# Substitutions in a nanobody directed at endoribonuclease L-PSP

The binder covers a surface made mostly of loops, with a short stretch of strand, on endoribonuclease L-PSP from Actinomycetes. This surface mixes charged side chains, exposed backbone and hydrophobic patches. The binder is a nanobody (VHH) of 114 residues, and both chains are numbered sequentially, without an antibody numbering scheme.

Target sequence: MPRRIISTPDAPEYTGYSQAVKVGNTVYVAGTVGVDLATGELAGPTVQEQTRQSLRNCQTILRAGGAELSDAVMVHTLLMRPEDADGVIEVFEEFFPDVRPPRCVSKLGVDRPGILVSIAMVAVTE

Starting nanobody: QVQLVETGGGLVQPGGSLRLSCTASGFTSGPLQTTWYRQAPGKQRELVAVISGTGATINYTDSVRGRFTISRDNTKNMVYLQMNSLKPEDTAVYYCNVLLDDSWGQGTQVTVSS

Computed backbone of the complex, before any changes:
């Protein structure tokens, strides 16, 4: 199947990789940080604020690919500080109150000023 | 189509000044947090300065505080690093990068020597 690059001005853009790629009914969303495009800054200093904004950015990218957060079938959370894990869980309970997608947590291996969390995911529509 | 390009490097004497530019093109989202890094031969890449997308929040590594000034002109999609009172230890290739971007440009060489 041909792959389609997903690009939207309503989510953060990067020089080194696409926001997402769609193949058939599957959307692969790259690691997405919690920047608020209205200000150009991270949404706040807490992992909860950044996780919330990251999930909103993921939803924006997914919608550009014809999917929704509820279509997520795999979620990768990249976390800078292990002690922030509970804060991520709080936000995931808000965004996935019913059926929760499979999820794993890895150490965020790249240190950028103020960034606490990056979220990648795969969504499938049918 | 989305690019960041570093320019403005050169050879200067100790005590001199240079202004580096980070030019963004092809971005259709608003301005993003941008960081200047530098890498001297045989050393790891280190943070120099960071500026928020609006320009409201700015931070520097201790070794450049008071000598370097980061700024931006969002009408031109430019971020600048004004480097004053340059020292030989500032010699490095300087890179700009946005957020968690894993791609690095060629950078711009700054050499401070007599």
């Amino acid at each position: 199947m041909p792959r389609r690059i997903i690009s939207t001005p309503d989510a953060p853009e990067y020089t080194g990789y696409s926001q997402a790629v769609k193949v058939g009914n599957t959307v692969y969303v790259a690691g997405t940080v919690g920047v608020d495009l209205a200000t150009g800054e991270l949404a706040g200093p807490t992992v909860q604020e950044q996780t919330r904004q990251s999930l909103r950015n993921c939803q924006t990218i997914l919608r550009a690919g014809g999917a929704e957060l509820s279509d997520a079938v795999m979620v990768h959370t990249l976390l800078m500080r292990p002690e922030d894990a509970d804060g991520v869980i709080e936000v995931f309970e808000e965004f996935f109150p019913d059926v929760r997608p499979p999820r794993c947590v890895s150490k965020l291996g790249v240190d950028r000023p103020g960034i606490l969390v990056s979220i990648a995911m795969v969504a499938v529509t049918e | 189509q989305v690019q960041l390009v570093e320019t403005g490097g050169g050879l200067v004497q100790p005590g001199g000044s240079l202004r580096l530019s980070c030019t963004a093109s092809g971005f259709t989202s608003g301005p993003l947090q941008t960081t200047w890094y530098r890498q001297a031969p045989g050393k790891q890449r280190e943070l120099v300065a960071v500026i928020s997308g609006t320009g409201a929040t700015i931070n520097y590594t201790d070794s450049v505080r008071g000598r370097f000034t980061i700024s931006r002109d969002n009408t031109k999609n430019m971020v600048y690093l004004q480097m004053n009172s340059l020292k030989p230890e500032d010699t490095a290739v300087y890179y700009c990068n946005v957020l968690l971007d894993d791609s690095w440009g060629q950078g711009t060489q700054v050499t401070v020597s007599s």

All structures and binding effects described here come from computational prediction, not from experiment.

In the starting complex, the binder's first complementarity-determining region (CDR1) reaches target Glu13, Leu37 and Gly40, while CDR2 lies along target Thr39 to Glu41. CDR3 meets target Tyr14 to Tyr17, Val33 and Arg112, and several framework residues also make contact. Each variant derives from the best design so far, the incumbent, and is compared with it. Substitutions always refer to the binder.

## T28R, P31G and D101N

The T28R, P31G and D101N variant is predicted to bind about as well as the starting design. In CDR1, Arg28 only grazes target Glu13, to which Thr28 hydrogen-bonds, and position 31 stays peripheral. In CDR3, Asn101 gives up the aspartate's bonds to the backbone of target Thr15 and Gly16. The pose shifts, and new packing elsewhere may offset these losses. The starting design remains the incumbent.

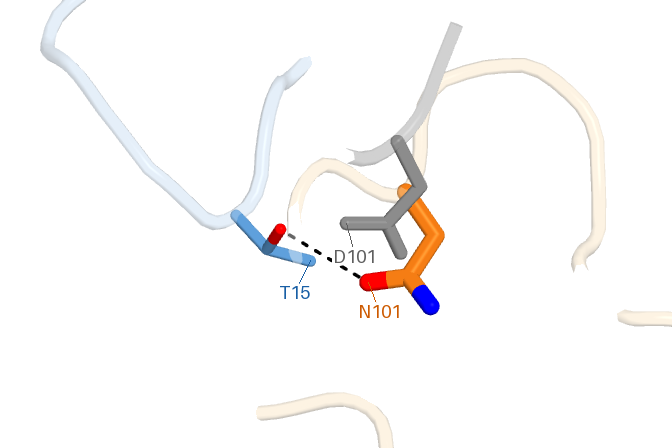
D101N beside target Thr15, with the old binder laid onto the new pose, the old side chain in gray, the new in orange and target residues in blue. Dashes in these pictures mark polar contacts in a single prediction; a bond that most other predictions lack is treated as absent in the text.

## S29T

The S29T variant is expected to bind about as well as the incumbent, and is not retained. This CDR1 position still rests against target Leu37 but loses its hydrogen bonds to Glu13. Added packing by binder Leu99 and Leu100 may compensate.

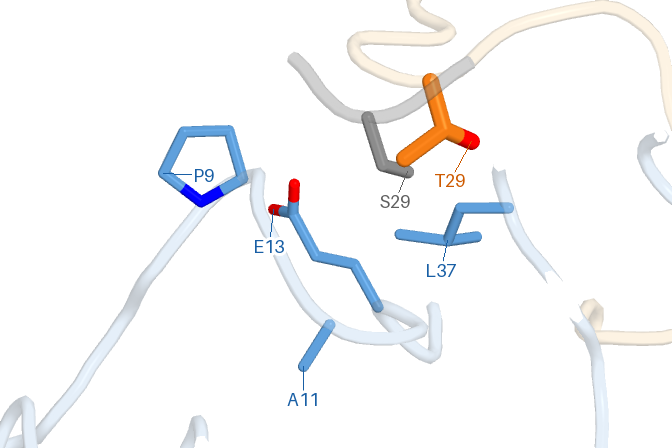
S29T with target Pro9, Ala11, Glu13 and Leu37.

## D101N

Carrying D101N alone, the modelled complex appears as stable as the incumbent, which stays. The pose shifts and the bonds to the backbone of target Thr15 and Gly16 disappear, but binder Asn101 still hydrogen-bonds to Thr15. A negative charge therefore seems dispensable in this setting.

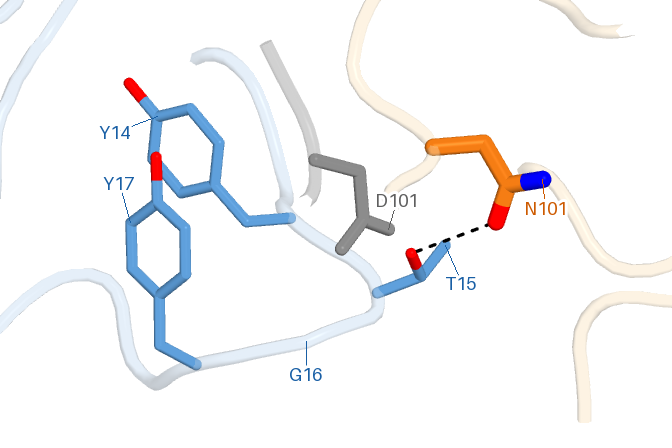
D101N with target Tyr14 to Tyr17.

## T28R, A56E and L100Q

The variant combining T28R, A56E and L100Q is predicted to be affinity-enhancing. Binder Arg28 keeps the threonine's backbone bond to target Glu13 and adds a salt bridge with it, a hydrogen bond to Ser7 and packing against Pro9. In CDR3, Gln100 exchanges some of the leucine's hydrophobic contacts for hydrogen bonds to target Tyr17, Ser118 and the Gly31 backbone. Glu56, in CDR2, makes no lasting contact. Positions 28 and 100 are plausible contributors, though neither is isolated. All three substitutions are carried forward.

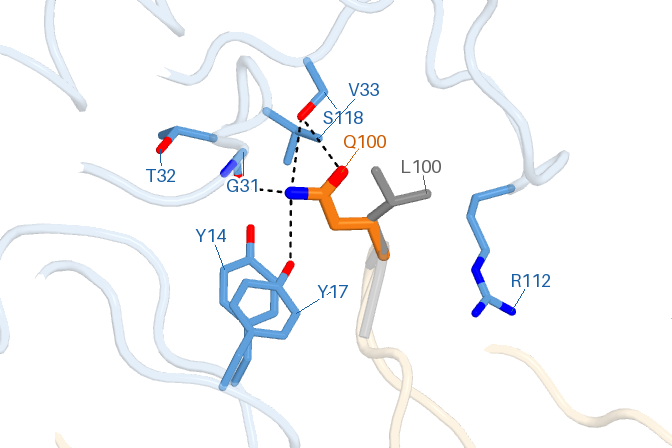
L100Q among target Tyr14, Tyr17, Gly31, Val33 and Ser118.

## F27H, T57D and S103A

Introducing F27H, T57D and S103A sharply lowers predicted affinity. In the incumbent, Phe27 of CDR1 and Ser103 of CDR3 both lie against target Thr15, while Thr57 of CDR2 brushes target Glu41. The variant cannot be placed reliably, so lost packing and repulsion between neighbouring acids remain conjectures.

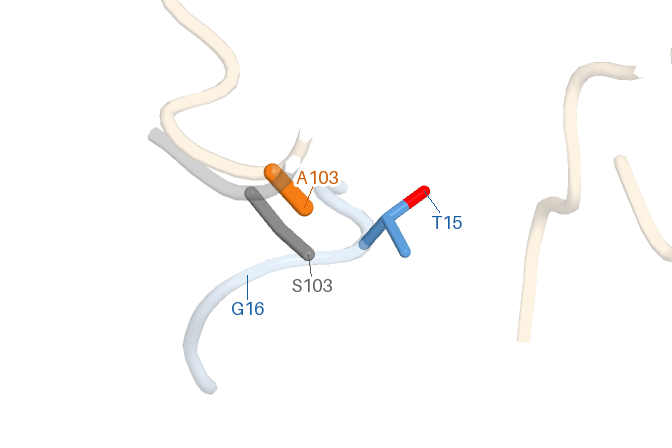
S103A with target Thr15 and Gly16.

## S29T, Q100R and D101N

With S29T, Q100R and D101N in place, computed binding is far weaker than for the incumbent, and no dependable pose emerges. S29T and D101N are each tolerated in the starting design, so suspicion falls on the arginine, which may not fit where binder Gln100 bonds to target Tyr17 and Ser118. A combined effect is also possible.

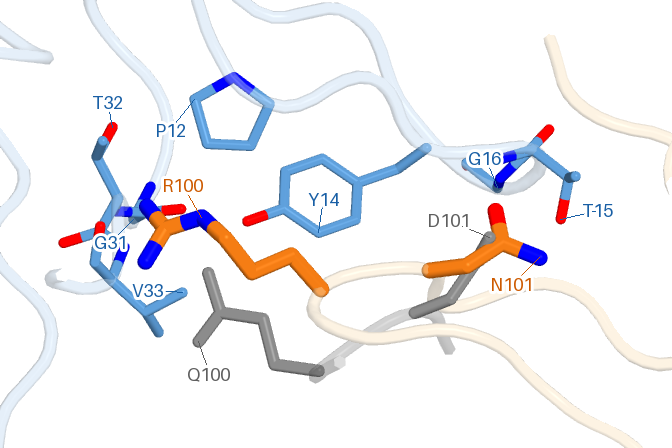
Q100R and D101N laid onto the earlier design's pose, near target Tyr14, Thr15, Gly31 and Val33.

## Q100N

The Q100N variant is predicted to bind the target better, and becomes the incumbent. The shorter amide loses the bonds to target Ser118 and Gly31, but uses both its own backbone and its side chain to engage target Tyr17, and sits against Val33 and Ile115. The shorter reach may let CDR3 settle more comfortably.

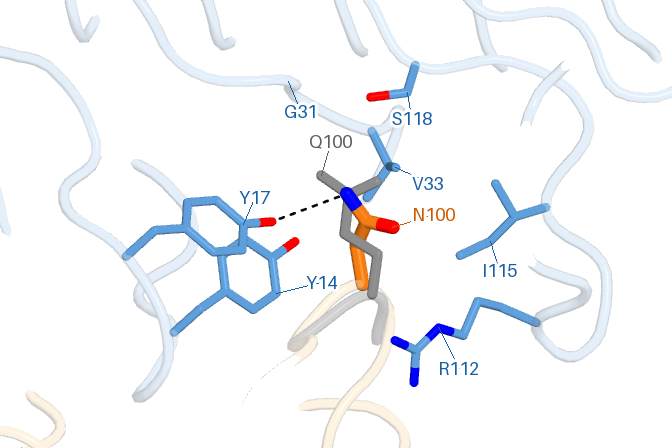
Q100N among target Tyr17, Gly31, Val33, Ile115 and Ser118.

## N97Y

The N97Y variant is expected to bind far less avidly than the incumbent. Asn97, at the base of CDR3, makes only glancing contact with target Arg112, and the variant has no well-defined binding mode. So marginal a contact does not explain the loss.

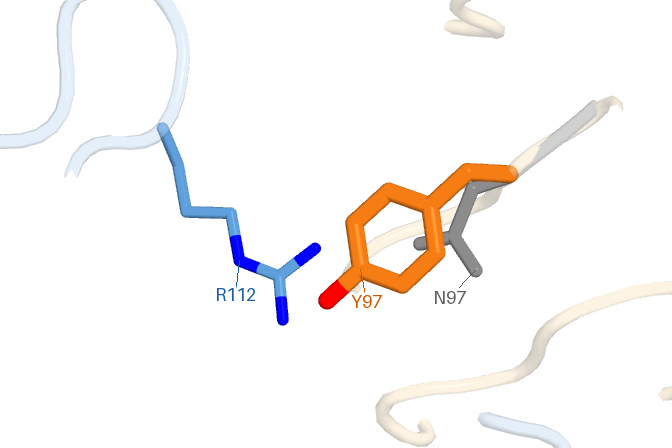
N97Y laid onto the earlier design's pose, beside target Arg112.

## N97D

Carrying N97D, the modelled complex appears far less stable than the incumbent. Aspartate matches asparagine in size and could in principle pair with target Arg112, yet the binder again finds no reliable placement. The losses with both a bulky and a similarly sized replacement suggest that binder Asn97 supports the shape of CDR3.

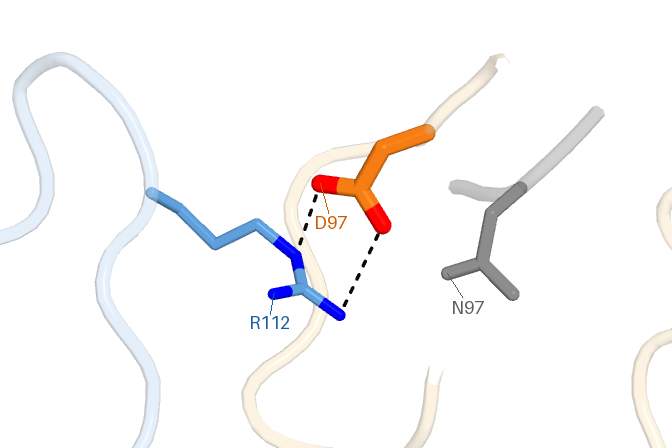
N97D beside target Arg112.

## Q33Y and N100Y

The Q33Y and N100Y variant is predicted to be affinity-lowering. In CDR1, Tyr33 loses the glutamine's hydrogen bonds to the backbone of target Gly40 and Pro113. Binder Tyr100 still contacts target Val33 and Ile115 but no longer bonds to Tyr17. Both rings displace polar interactions, and either could be responsible.

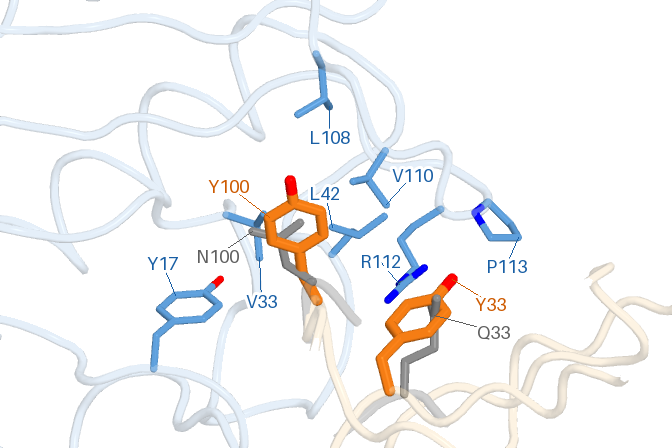
N100Y and Q33Y with target Tyr17, Val33, Leu42, Arg112 and Pro113.

## L32F and N100L

Introducing L32F and N100L lowers the binder's expected affinity. In CDR1, Phe32 extends the leucine's contact with target Gly40 to Val35 and Leu37. Binder Leu100 lies against target Pro12, Tyr14 and Val33 but forfeits the bonds to Tyr17. That loss may outweigh the added packing, although the ring itself could also be unfavourable.

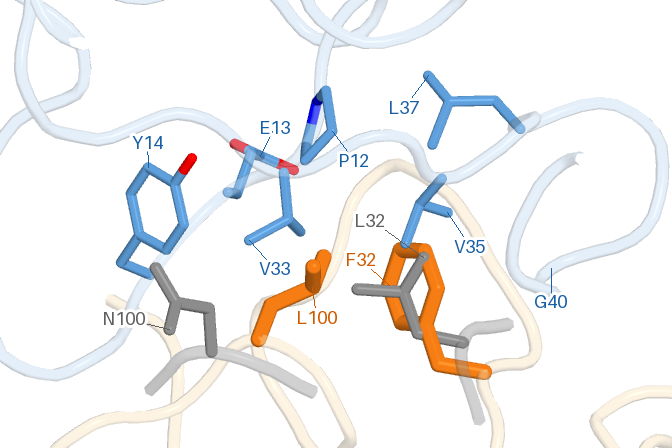
N100L and L32F with target Pro12, Tyr14, Val33, Val35, Leu37 and Gly40.

## L32Y, D101S and D102H

With L32Y, D101S and D102H in place, predicted binding is weaker than for the incumbent. Binder Tyr32 trades contact with target Gly40 for Pro12, Val35, Leu37 and the Glu13 backbone. His102, in CDR3, keeps contact with target Tyr17 and adds Val110. The smaller binder Ser101, however, loses packing against target Tyr14 and Thr15 and the bond to Gly16, a possible but unisolated cause.

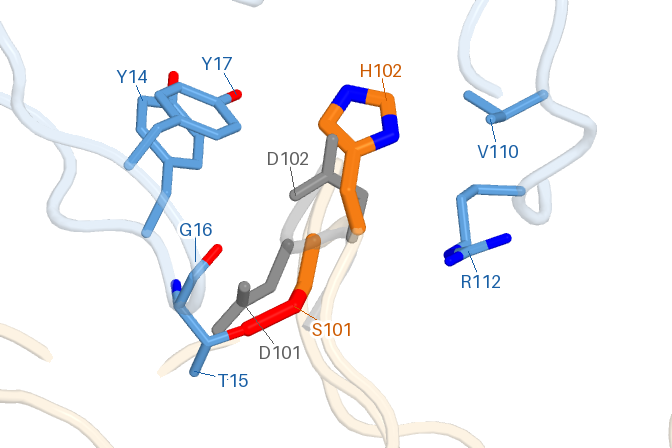
D101S and D102H with target Tyr14 to Tyr17, Val110 and Arg112.

## S52F, T57M and N97F

The S52F, T57M and N97F variant is predicted to bind far worse, and yields no trustworthy pose. In the incumbent, Ser52 and Thr57 of CDR2 sit beside target Glu41, an unpromising partner for large hydrophobic groups. Given the other results at binder position 97, however, replacing that asparagine might suffice.

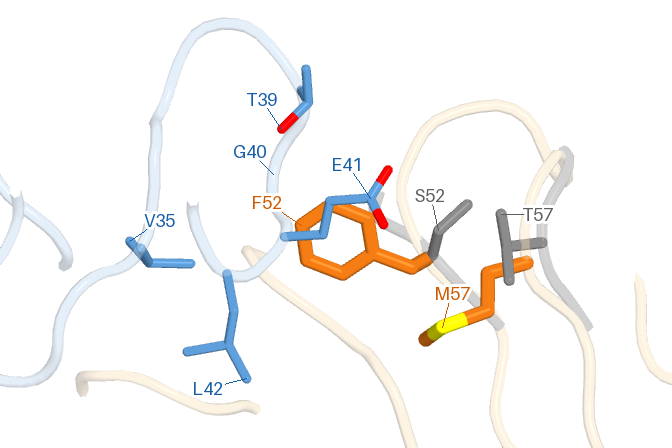
S52F and T57M laid onto the earlier design's pose, near target Val35 and Thr39 to Leu42.

## L32M and N100Q

The L32M and N100Q variant is predicted to bind more avidly than the incumbent, and replaces it. Binder Met32 adds target Val35 and Leu37 to the Gly40 contact, as phenylalanine does, but with a flexible chain. Binder Gln100 adopts a new arrangement, leaving target Tyr17 to lie against Pro12 and Tyr14 and bond to Arg112 and the Glu13 backbone. Because glutamine trails asparagine in the presence of binder Leu32, the gain may reflect the methionine or the pairing.

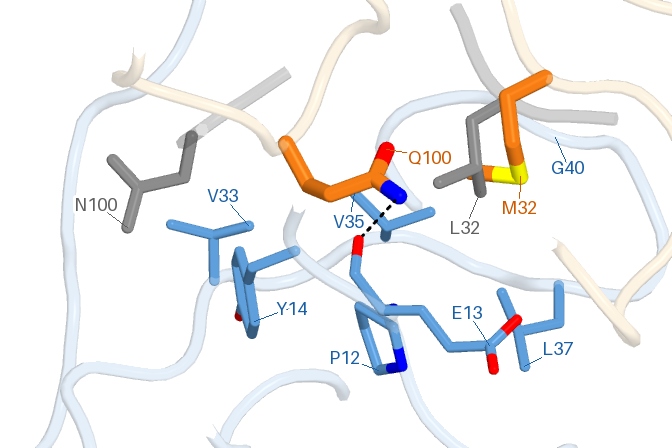
N100Q and L32M with target Pro12 to Tyr14, Val35, Leu37 and Gly40.

## L99N, Q100K and D101G

Carrying L99N, Q100K and D101G, the computed complex appears less stable than the incumbent. The binder adopts a different pose, in which its Asn99 bonds to target Tyr14 but lacks the leucine's packing against Val35, Glu41, Leu42 and Ile115. Binder Lys100 retains only contact with target Tyr14, and binder Gly101 has no steady partner. The loss may be shared across this stretch of CDR3.

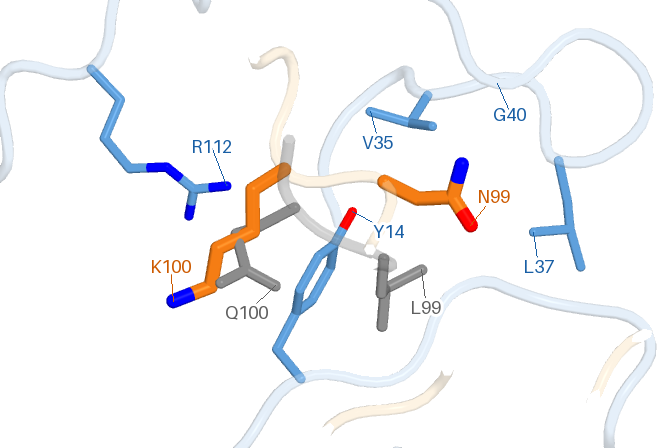
L99N and Q100K near target Tyr14, Val35, Leu37 and Arg112, with the old binder laid onto the new pose.

## S29F

Variant S29F is predicted to be strongly affinity-lowering. Binder Ser29 rests against target Leu37 and bonds through its backbone to Glu13, whereas the variant cannot be positioned with confidence. Since threonine is tolerated in the starting design, the site probably has room only for small side chains.

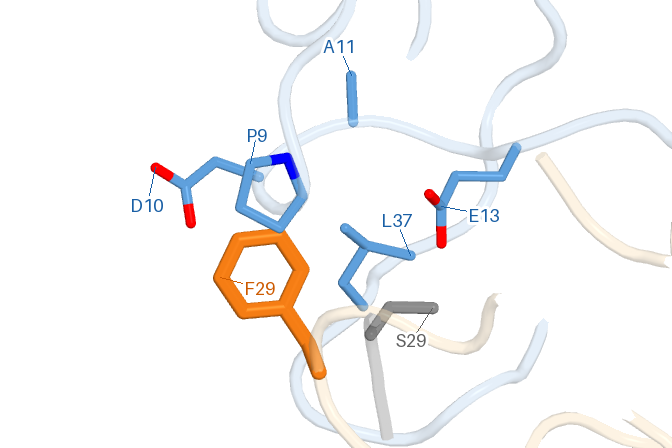
S29F laid onto the earlier design's pose, near target Pro9 to Ala11, Glu13 and Leu37.

## D101F

Introducing D101F greatly lowers modelled affinity. Binder Phe101 still touches target Thr15 but loses the aspartate's hydrogen bonds to it, and contacts elsewhere rearrange. Together with the tolerance of asparagine, this suggests a preference for a compact polar group.

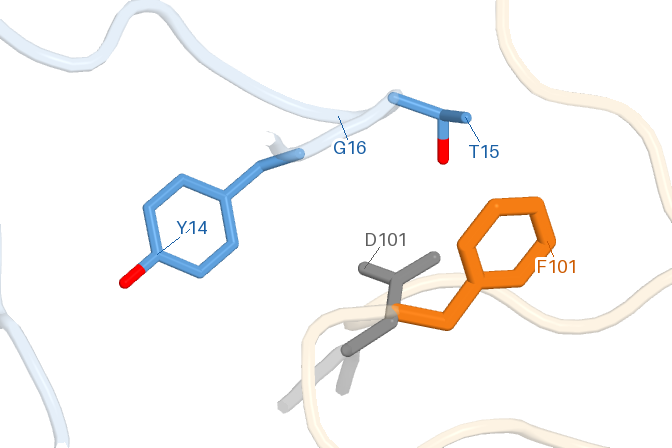
D101F with target Tyr14, Thr15 and Gly16.

## S52K

With S52K in place, predicted binding is stronger than for the incumbent. Binder Ser52 by now scarcely reaches target Glu41, whereas the longer lysine lies along it and forms a salt bridge. This charge pairing plausibly outweighs the lost backbone bond between binder Ser29 and target Glu13. The substitution is retained.

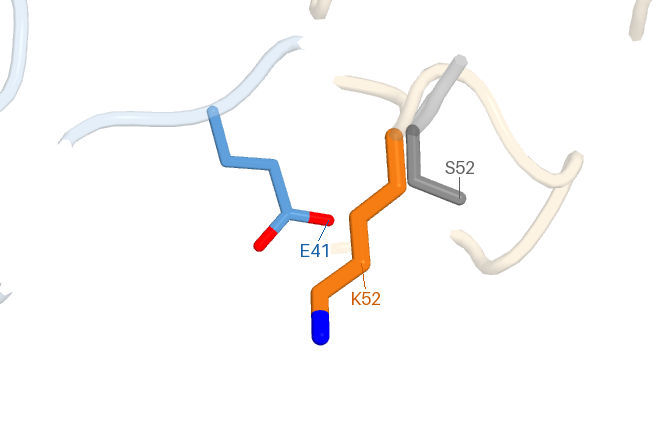
S52K beside target Glu41.

## The resulting design

The best design overall carries T28R, L32M, S52K, A56E and L100Q. It is predicted to bind far better than the starting nanobody, although confidence in its modelled interface is only moderate.

Final sequence: QVQLVETGGGLVQPGGSLRLSCTASGFRSGPMQTTWYRQAPGKQRELVAVIKGTGETINYTDSVRGRFTISRDNTKNMVYLQMNSLKPEDTAVYYCNVLQDDSWGQGTQVTVSS

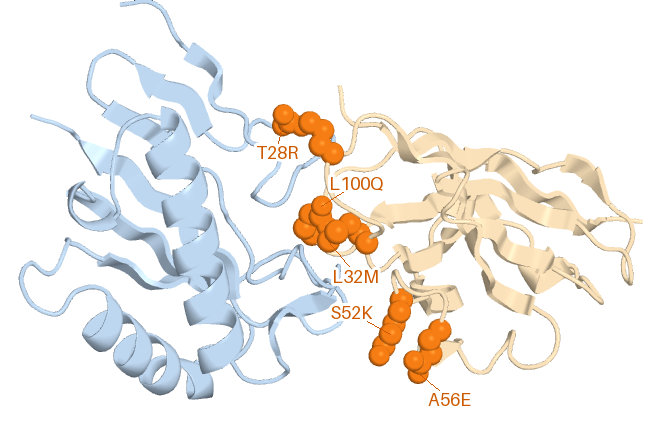
The whole final complex, with the target in pale blue, the binder in pale orange and the side chains that differ from the start as orange spheres.

## What the target asks of a binder

The predictions favour long, positively charged side chains facing the target's glutamates, with binder Lys52 at Glu41 and, less certainly, binder Arg28 at Glu13. The target's hydrophobic patch around Val35 appears to suit nonaromatic, nonpolar residues, supplied by binder Met32 and Leu99. Along the target loop from Pro12 to Tyr17, the predictions favour hydrogen bonding from CDR3: an amide at position 100, whose best length may depend on position 32, and aspartate or perhaps asparagine at 101.

They also favour keeping binder position 29 small and leaving Asn97 intact despite its slight contact. Phenylalanine at 29 or 101 is best avoided. Tyrosine or a basic residue at 100 also accompanies weaker predicted binding, though only alongside other substitutions.